# Fitting an antibody Fv to a TfoX C-terminal domain

The site on this TfoX C-terminal domain-containing protein from Aliikangiella posed a problem of mixed chemistry. Its helices placed leucines and isoleucines among glutamates, lysines and glutamines, so a binder had to cover greasy surface without stranding the polar groups beside it. Every structure here was modelled, and every verdict on binding was a prediction from those models rather than a measurement.

Target sequence, possibly one domain of the protein: MQCSKTPIIQCRNLGPVSAKQLANYGIKTLGELIETGAIEIFVSIAEKSNKQPSFNLLYAMLGAIENKHWTEYKKQKGELALIVESQLELRQLQKKNSCF

Starting Fv: VH: QVQLVQSGAEVKKPGASVKVSCKASGYNFHTYFISWVRQAPGQGIEWMGWILPLFDKTNYAQKVQGRVTMTTDRSTSTAYMDLRSLRSDDTAVYYCARGPLLVREGKLTPLSMNVWGQGTTVTVSS VL: DVVMTQSPLSLPVTLGQPASISCRSSQSVLSSSGNNYLNWFQQRPGQSPRRLIYKASNQASGVPDRFSGSGSGTDFTLKISRVEAEDVGFYYCMQNLQSPYTFGGGTKVEIK

Backbone model:
Amino acid sequence: MQCSKTPIIQCRNLGPVSAKQLANYGIKTLGELIETGAIEIFVSIAEKSNKQPSFNLLYAMLGAIENKHWTEYKKQKGELALIVESQLELRQLQKKNSCF
Amino acid sequence: QVQLVQSGAEVKKPGASVKVSCKASGYNFHTYFISWVRQAPGQGIEWMGWILPLFDKTNYAQKVQGRVTMTTDRSTSTAYMDLRSLRSDDTAVYYCARGPLLVREGKLTPLSMNVWGQGTTVTVSS
Amino acid sequence: DVVMTQSPLSLPVTLGQPASISCRSSQSVLSSSGNNYLNWFQQRPGQSPRRLIYKASNQASGVPDRFSGSGSGTDFTLKISRVEAEDVGFYYCMQNLQSPYTFGGGTKVEIK
């Protein structure tokens, strides 16, 4: 089912722990996950918690968006890490007034 | 709010170049694709290409390959589309549009075009 | 290039009645992961395009529930359950599975 209103807990790769984590950042449905973007969510969690989440969460979100198993994204870890590092640097240059 | 604001209308002669700007606000510019499309008067929509600002990675439609350059300025969150060797059939409204990043088949690709600029009219006449 | 063919080209409708627009692609837009990379856009008179549907059936944020998309592979439909005056304009399907991304020729929706 690829409905934008699907609750996170019902999405592929995501379960009760992920659903609670994403809900803390305002993401409750597949549509919200897709429109916000997995990278944006991952970086926001890292920034606001002062602790980078596991890359498995990033893979899980990318896979939920594409209906693919999260392990399919391990091959892109290097590229994804560069993206995440770039975004964290950008946020440090900007004020932390952004809501997520 | 997420917003794309484009530069103003341009009138050009054949053989000239045009550079259209697209200033982004309300989101983190680097990791979203900017696509460029155009719409000739009374006609449908033609995709010209996209750029991913983070890596300056581009993908151009074959029809405009060699005449188009897409760039960004990260300090101003602005994308640019430079079209050279203009012809009368380049007369169109040019739009920029934002697309979220996907990882598909080991490549970075846009999901869609979810936010659009207001358009820039480019008229090419002798 | 994937050719996108829309029908009808012109669709006069009565306010409050349903409308349906067809889009057919010359090649499948279904990815190996089972996703249809088919989008629907609305362009009201004098305005830029607005995304209605992505991945064939997913309603975009802020789009009224009366718009829905369906189909898979090569055959897709946009439906408006009850047409309103502000729905007048052009509707375009677009595939973004393969470069170059290609649009259908458009369908003009107008009130009769």

HC and LC mark the binder's heavy and light chains, each numbered sequentially; residues without a chain label belong to the target. Each variant was built on and compared with the reference, the best design up to then. The first reference was the starting Fv, which could not be placed reliably on the target.

## HC T31Y and HC N114H

Carrying HC T31Y and HC N114H, the binder was predicted to bind less well than the reference. These substitutions put rings into CDR-H1 and CDR-H3, but the placement remained uncertain, leaving no contacts to interpret.

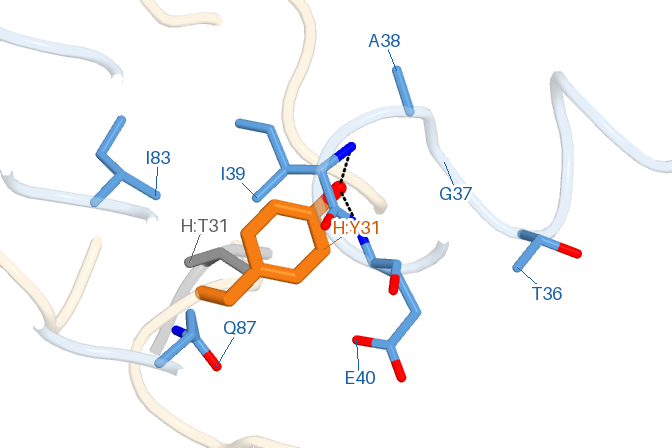
HC T31Y near T36, I39, E40 and Q87, with the old side chain gray, the new one orange and target residues blue. Only one of the repeated predictions is pictured each time, with dashes for its possible hydrogen bonds; a bond that most other predictions lack is treated as absent in the text.

## HC T31L and HC E105A

Under HC T31L and HC E105A, predicted affinity went down. CDR-H1 became greasier and CDR-H3 lost a charge, but no dependable complex emerged to show why that hurt.

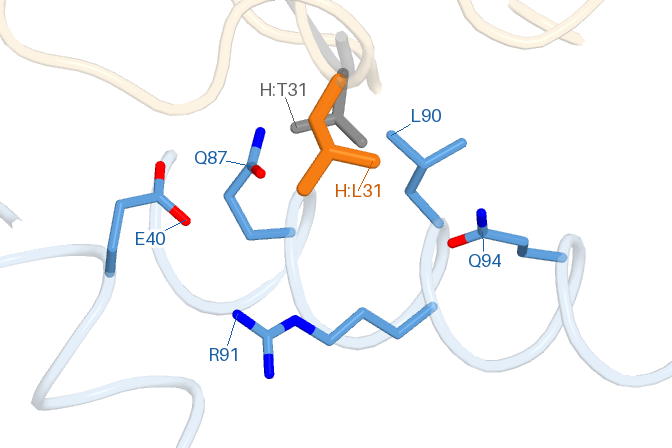
HC T31L near E40, Q87 and L90, with the old binder superposed on the new pose.

## LC S33T

LC S33T brought essentially no change in computed binding. The threonine added a methyl group to CDR-L1 and made no consistent contact with the target, so the reference stayed.

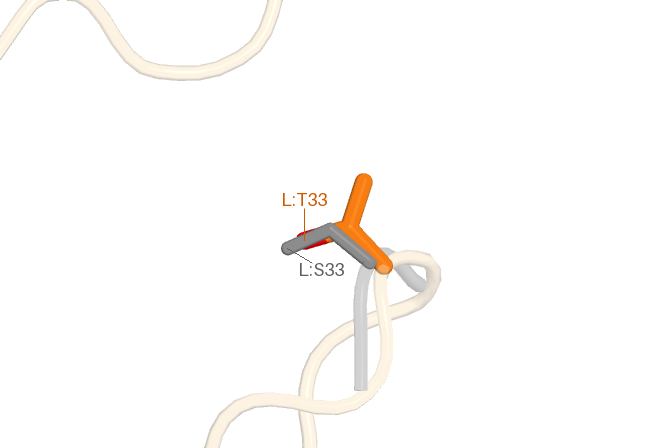
LC S33T, with the old binder superposed on the new pose and no target residue close enough to draw.

## HC Y32G and LC Y37F

With HC Y32G and LC Y37F, modelled binding was impaired. CDR-H1 lost a whole side chain and CDR-L1 a hydroxyl; without a trustworthy pose, neither could be blamed.

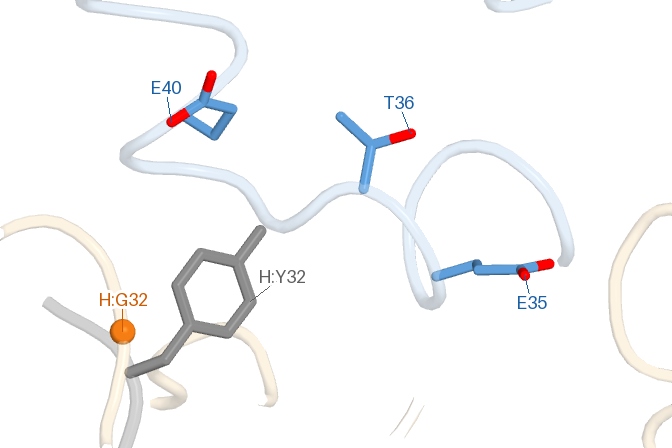
HC Y32G near E35, T36 and E40.

## HC Y32N, LC S33Y, LC Y54F and LC S61K

Under HC Y32N, LC S33Y, LC Y54F and LC S61K, expected affinity fell. The substitutions spanned CDR-H1, CDR-L1, the LC framework and CDR-L2. The docking stayed unresolved and offered no explanation.

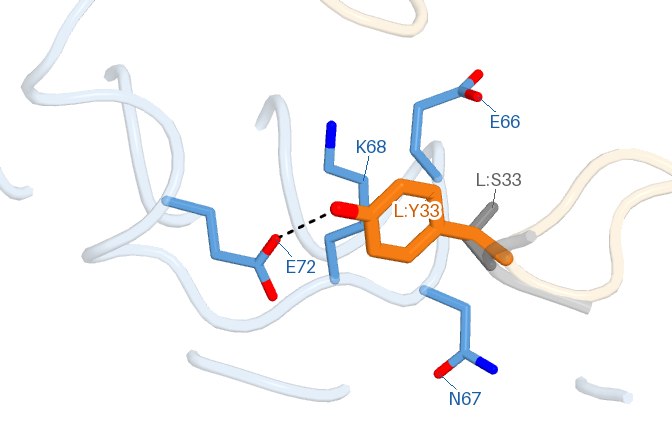
LC S33Y near E66, K68 and E72.

## HC L54F and HC G106D

HC L54F with HC G106D was a predicted improvement and became the reference. A credible complex now appeared. In CDR-H2, HC F54 lay against L82, I83 and S86. In CDR-H3, HC D106 rested on K75, formed a salt bridge with it, and hydrogen-bonded through its own backbone to Q76. A ring on an aliphatic patch and a carboxylate beside a lysine both made chemical sense, though their shares could not be separated.

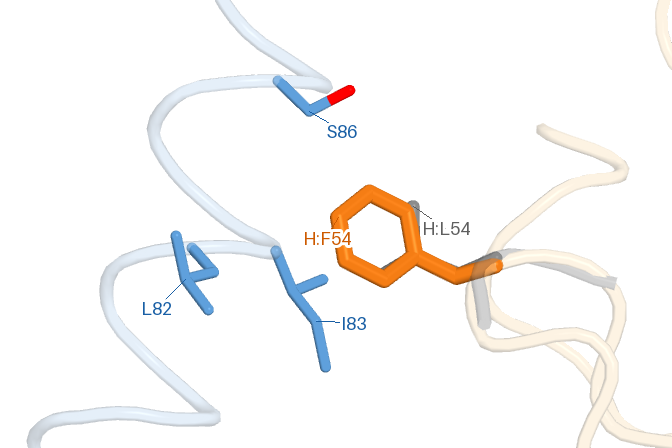
HC L54F near L82, I83 and S86.

## HC H30E and HC T31I

Carrying HC H30E and HC T31I, the binder improved in predicted binding, and both CDR-H1 substitutions were kept. HC T31 had leaned on I83 and Q87, whereas the isoleucine met I39, E40 and Q87. HC position 30 stayed peripheral, grazing S86 and Q87 instead of Q87 and L90. Nonpolar contact with I39 plausibly helped, even as HC L102 lost its packing against I65.

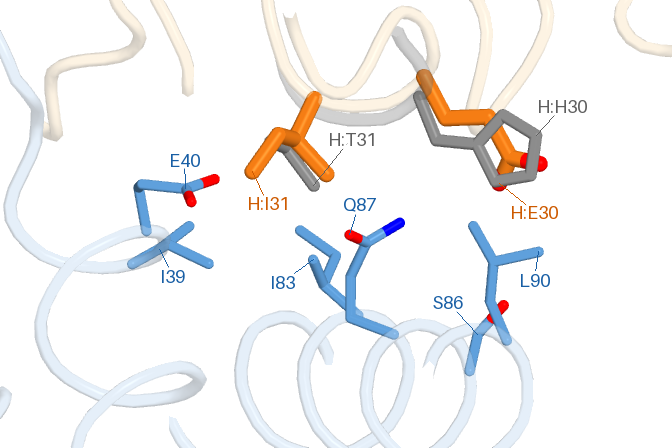
HC T31I and HC H30E near I39, E40, S86 and Q87.

## HC F54Y

Under HC F54Y, computed affinity dropped. The ring still covered L82, I83 and S86, and its hydroxyl gained a hydrogen bond to the L82 backbone, but HC N28 lost its bond to E40. The new bond perhaps failed to repay the cost of stripping water from the hydroxyl, or nudged the Fv out of position.

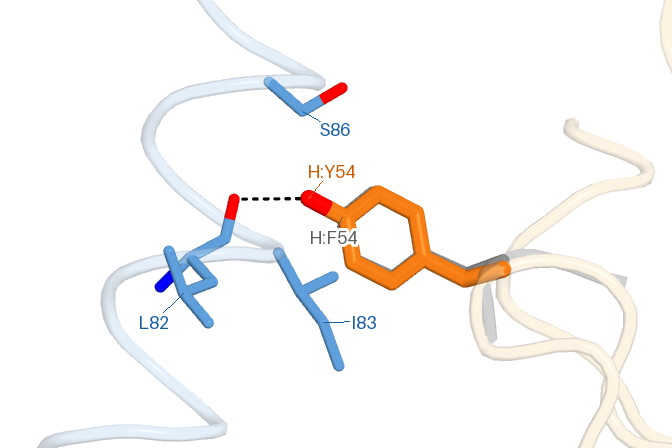
HC F54Y near L82, I83 and S86.

## HC L101F and LC Y37I

HC L101F with LC Y37I was a large predicted regression, and the complex was no longer well defined. HC L101 had sat against I39, and LC Y37 had hydrogen-bonded to E66. The phenylalanine may have been too bulky, and isoleucine could not supply that bond; either might have been responsible.

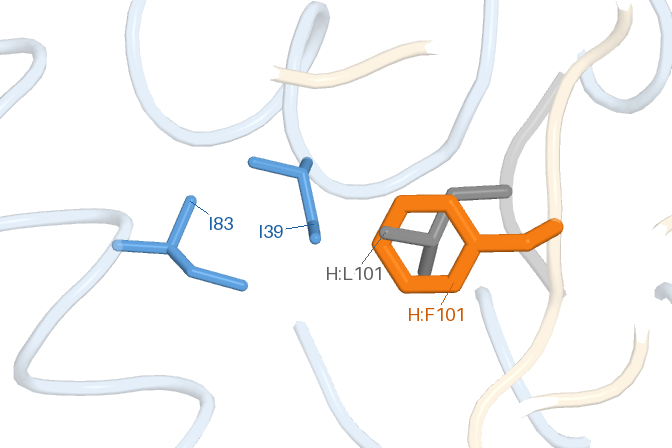
HC L101F near I39 and I83, with the variant superposed on the earlier pose.

## HC F55L, LC L30V, LC Y54V and LC S61T

With HC F55L, LC L30V, LC Y54V and LC S61T, modelled binding weakened. HC F55 had covered E79 and I83, but leucine only brushed E79. LC Y54's packing against I34 dwindled to a light touch with valine, LC T61 lacked the serine's backbone hydrogen bond to E35, and LC N58 left S4. LC position 30 had no lasting contact either way. These losses apparently outweighed a new bond from HC E30 to Q87 and closer contact of HC L102 with I65 and E66.

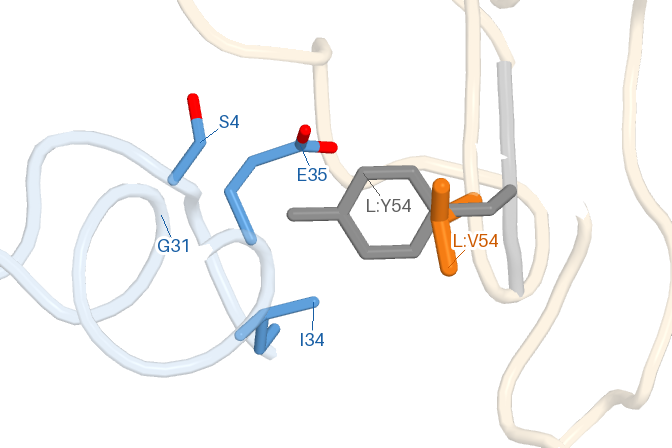
LC Y54V near S4, G31, I34 and E35.

## HC P100N

Under HC P100N, predicted affinity rose sharply, giving a new reference. The CDR-H3 proline had merely skimmed I34 and E35; asparagine hydrogen-bonded to the backbone of both. Its amide probably satisfied main-chain groups that proline could not, and the loop may also have relaxed. HC I31 lost contact with E40, but the gain from this lone substitution was large regardless.

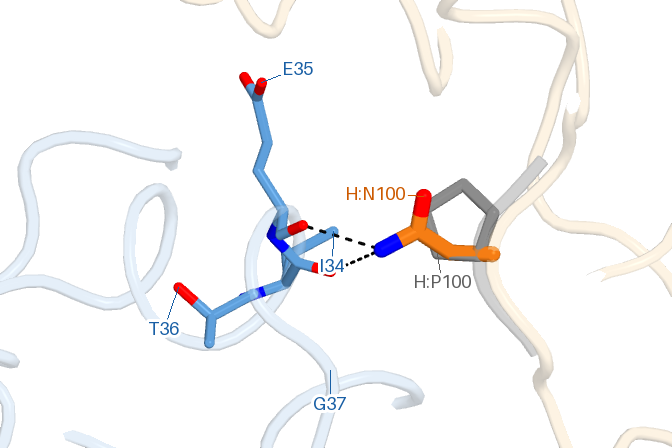
HC P100N near I34, E35, T36 and G37.

## HC N28A and LC S33A

HC N28A with LC S33A left computed binding about level, and neither was kept. In CDR-H1, HC N28's hydrogen bonds to E40 and Q87 gave way to faint contact with Q87. LC A33 stayed against K68 but lost the serine's bond to the E66 backbone, while HC F55 gained contact with L82. The lost bonds may have been worth little more than bonds to water.

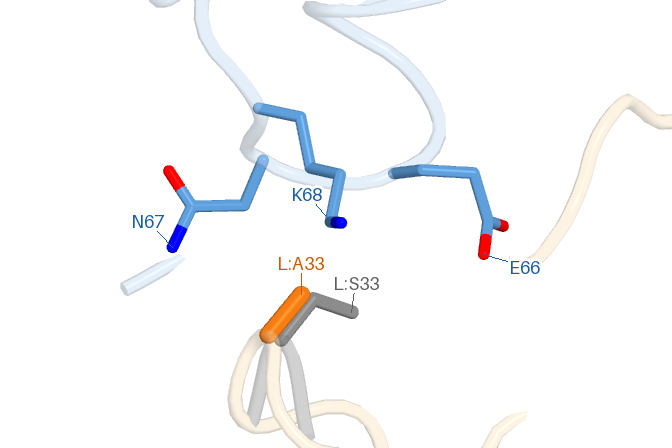
LC S33A near E66, N67 and K68.

## HC E30Y and LC Y37L

Carrying HC E30Y and LC Y37L, the binder was impaired in predicted binding. HC Y30 remained marginal, just reaching Q87, while LC L37 gave up the tyrosine's bond to E66 and found no stable partner. Contacts also shifted elsewhere: HC R104 paired with E66, HC L102 met I65 and LC Q59 bonded to S4, but HC V103 left L62, HC D106 lost its bond to Q76 and LC Y54 left E35. Removing the LC Y37 hydroxyl was a plausible cause, though not an isolated one.

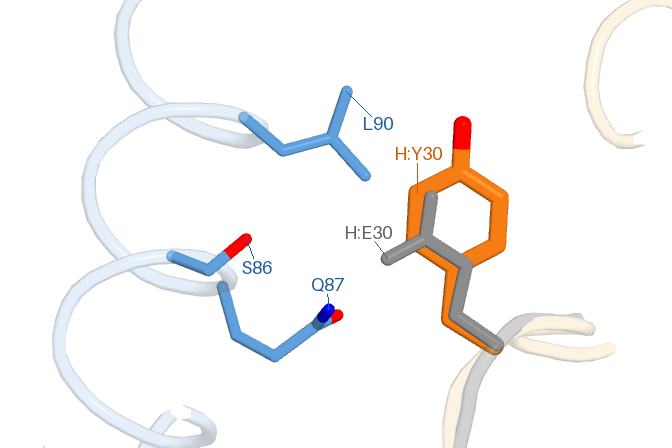
HC E30Y near S86, Q87 and L90.

## HC N28A

Under HC N28A alone, expected affinity held steady and the reference stood. The bonds to E40 and Q87 again disappeared, with alanine only grazing Q87, which suggested that they contributed little.

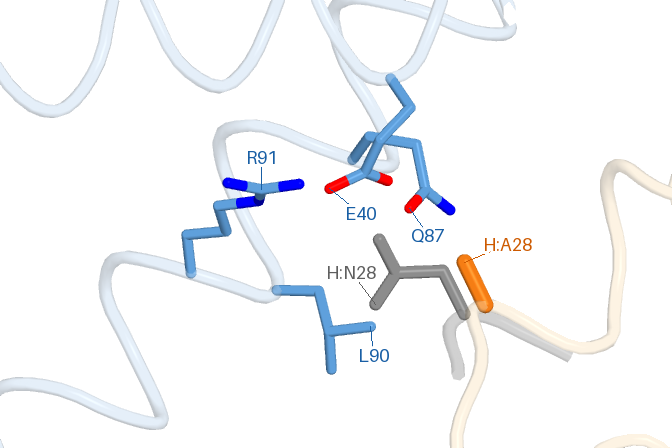
HC N28A near E40, Q87, L90 and R91.

## HC K107V, HC L108V, LC S32A and LC Y54H

HC K107V, HC L108V, LC S32A and LC Y54H together made a severe predicted regression, with no reliable placement. In the reference, HC L108 had lain against E79 and LC Y54 against I34 and E35, while HC K107 only brushed Q76 and LC S32 had no regular partner. Shrinking the two well-seated side chains seemed the likelier cause.

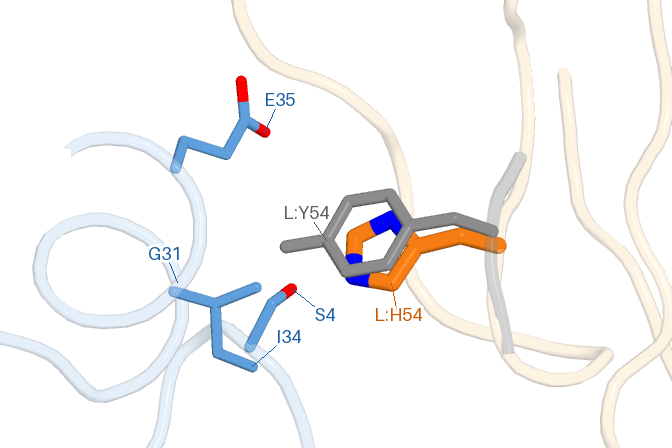
LC Y54H near G31, I34 and E35, with the variant superposed on the earlier pose.

## HC L52F, HC G99S, HC L102I and LC A60S

With HC L52F, HC G99S, HC L102I and LC A60S, modelled binding improved, and all were carried forward. In CDR-H2, HC F52 reached I83, which the leucine had not held. HC I102 settled against E66, where leucine had only skimmed I65 and E66. HC position 99 still lacked persistent contact, and LC position 60 still grazed E35. Elsewhere HC E30 bonded to Q87, HC I31 regained E40 and HC F55 met L82, although LC Y54 left E35. Fuller packing probably helped, but no single substitution could be credited.

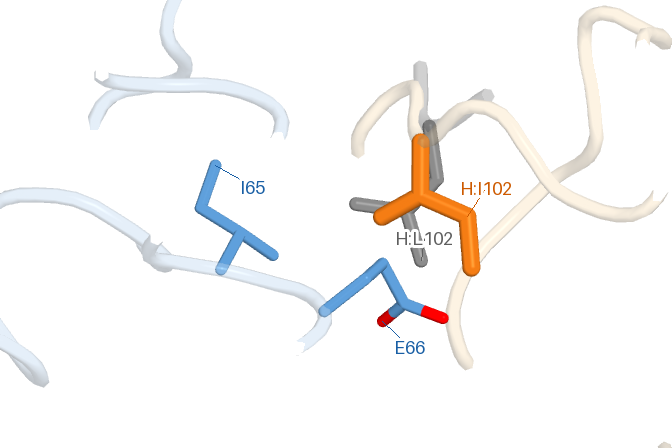
HC L102I near I65 and E66.

## HC D106P and LC S61A

Under HC D106P and LC S61A, predicted affinity fell steeply and the pose became uncertain. HC D106 had engaged K75 and Q76, and LC S61 had bonded through its backbone to E35. Proline removed both the charge and the backbone NH, making it the stronger suspect, though the alanine was not cleared.

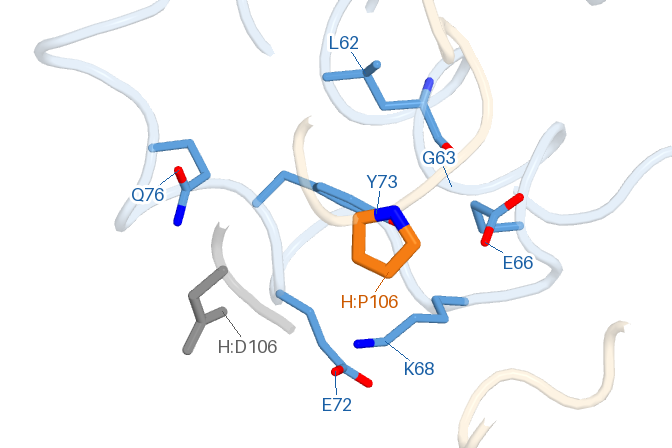
HC D106P near K68, E72, Y73 and Q76, with the variant superposed on the earlier pose.

## The resulting Fv

The best design carried HC H30E, T31I, L52F, L54F, G99S, P100N, L102I and G106D, plus LC A60S. It had a well-defined modelled interface and was predicted to bind far better than the start.

Final Fv: VH: QVQLVQSGAEVKKPGASVKVSCKASGYNFEIYFISWVRQAPGQGIEWMGWIFPFFDKTNYAQKVQGRVTMTTDRSTSTAYMDLRSLRSDDTAVYYCARSNLIVREDKLTPLSMNVWGQGTTVTVSS VL: DVVMTQSPLSLPVTLGQPASISCRSSQSVLSSSGNNYLNWFQQRPGQSPRRLIYKASNQSSGVPDRFSGSGSGTDFTLKISRVEAEDVGFYYCMQNLQSPYTFGGGTKVEIK

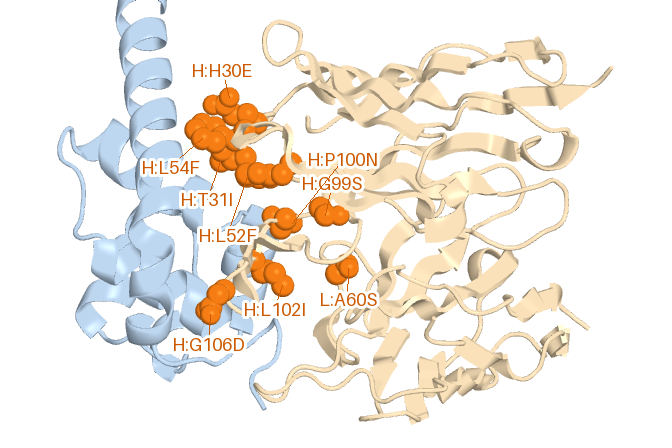
The final complex, with the target pale blue, the binder pale orange and side chains that differ from the start as orange spheres.

## What this target wants

The predictions favored nonpolar cover with a few well-placed polar anchors. Phenylalanines at HC positions 52, 54 and 55 covered the helical face around L82 and I83. Aliphatic side chains did the rest: HC I31 and HC L101 on I39, HC I102 on E66, HC V103 on L62, Y73 and Q76, and HC L108 on E79.

The clearest single gain was asparagine at HC position 100, bonding to the I34 and E35 backbone. The models also favored aspartate at HC position 106 for K75, and tyrosines at LC positions 37 and 54 for E66 and I34, although these were only changed in combination. Salt bridges from LC R51 to E35, LC K55 to E66 and LC D65 to K5 were present but untested.

The predictions argued against a hydroxyl on HC F54, and against combinations that shrank well-seated side chains, enlarged HC L101, replaced LC S61 or put proline at HC position 106. Hydrogen bonds alone were a poor guide: HC Y54 added one and lowered predicted affinity, while those of HC N28 could be removed at little computed cost.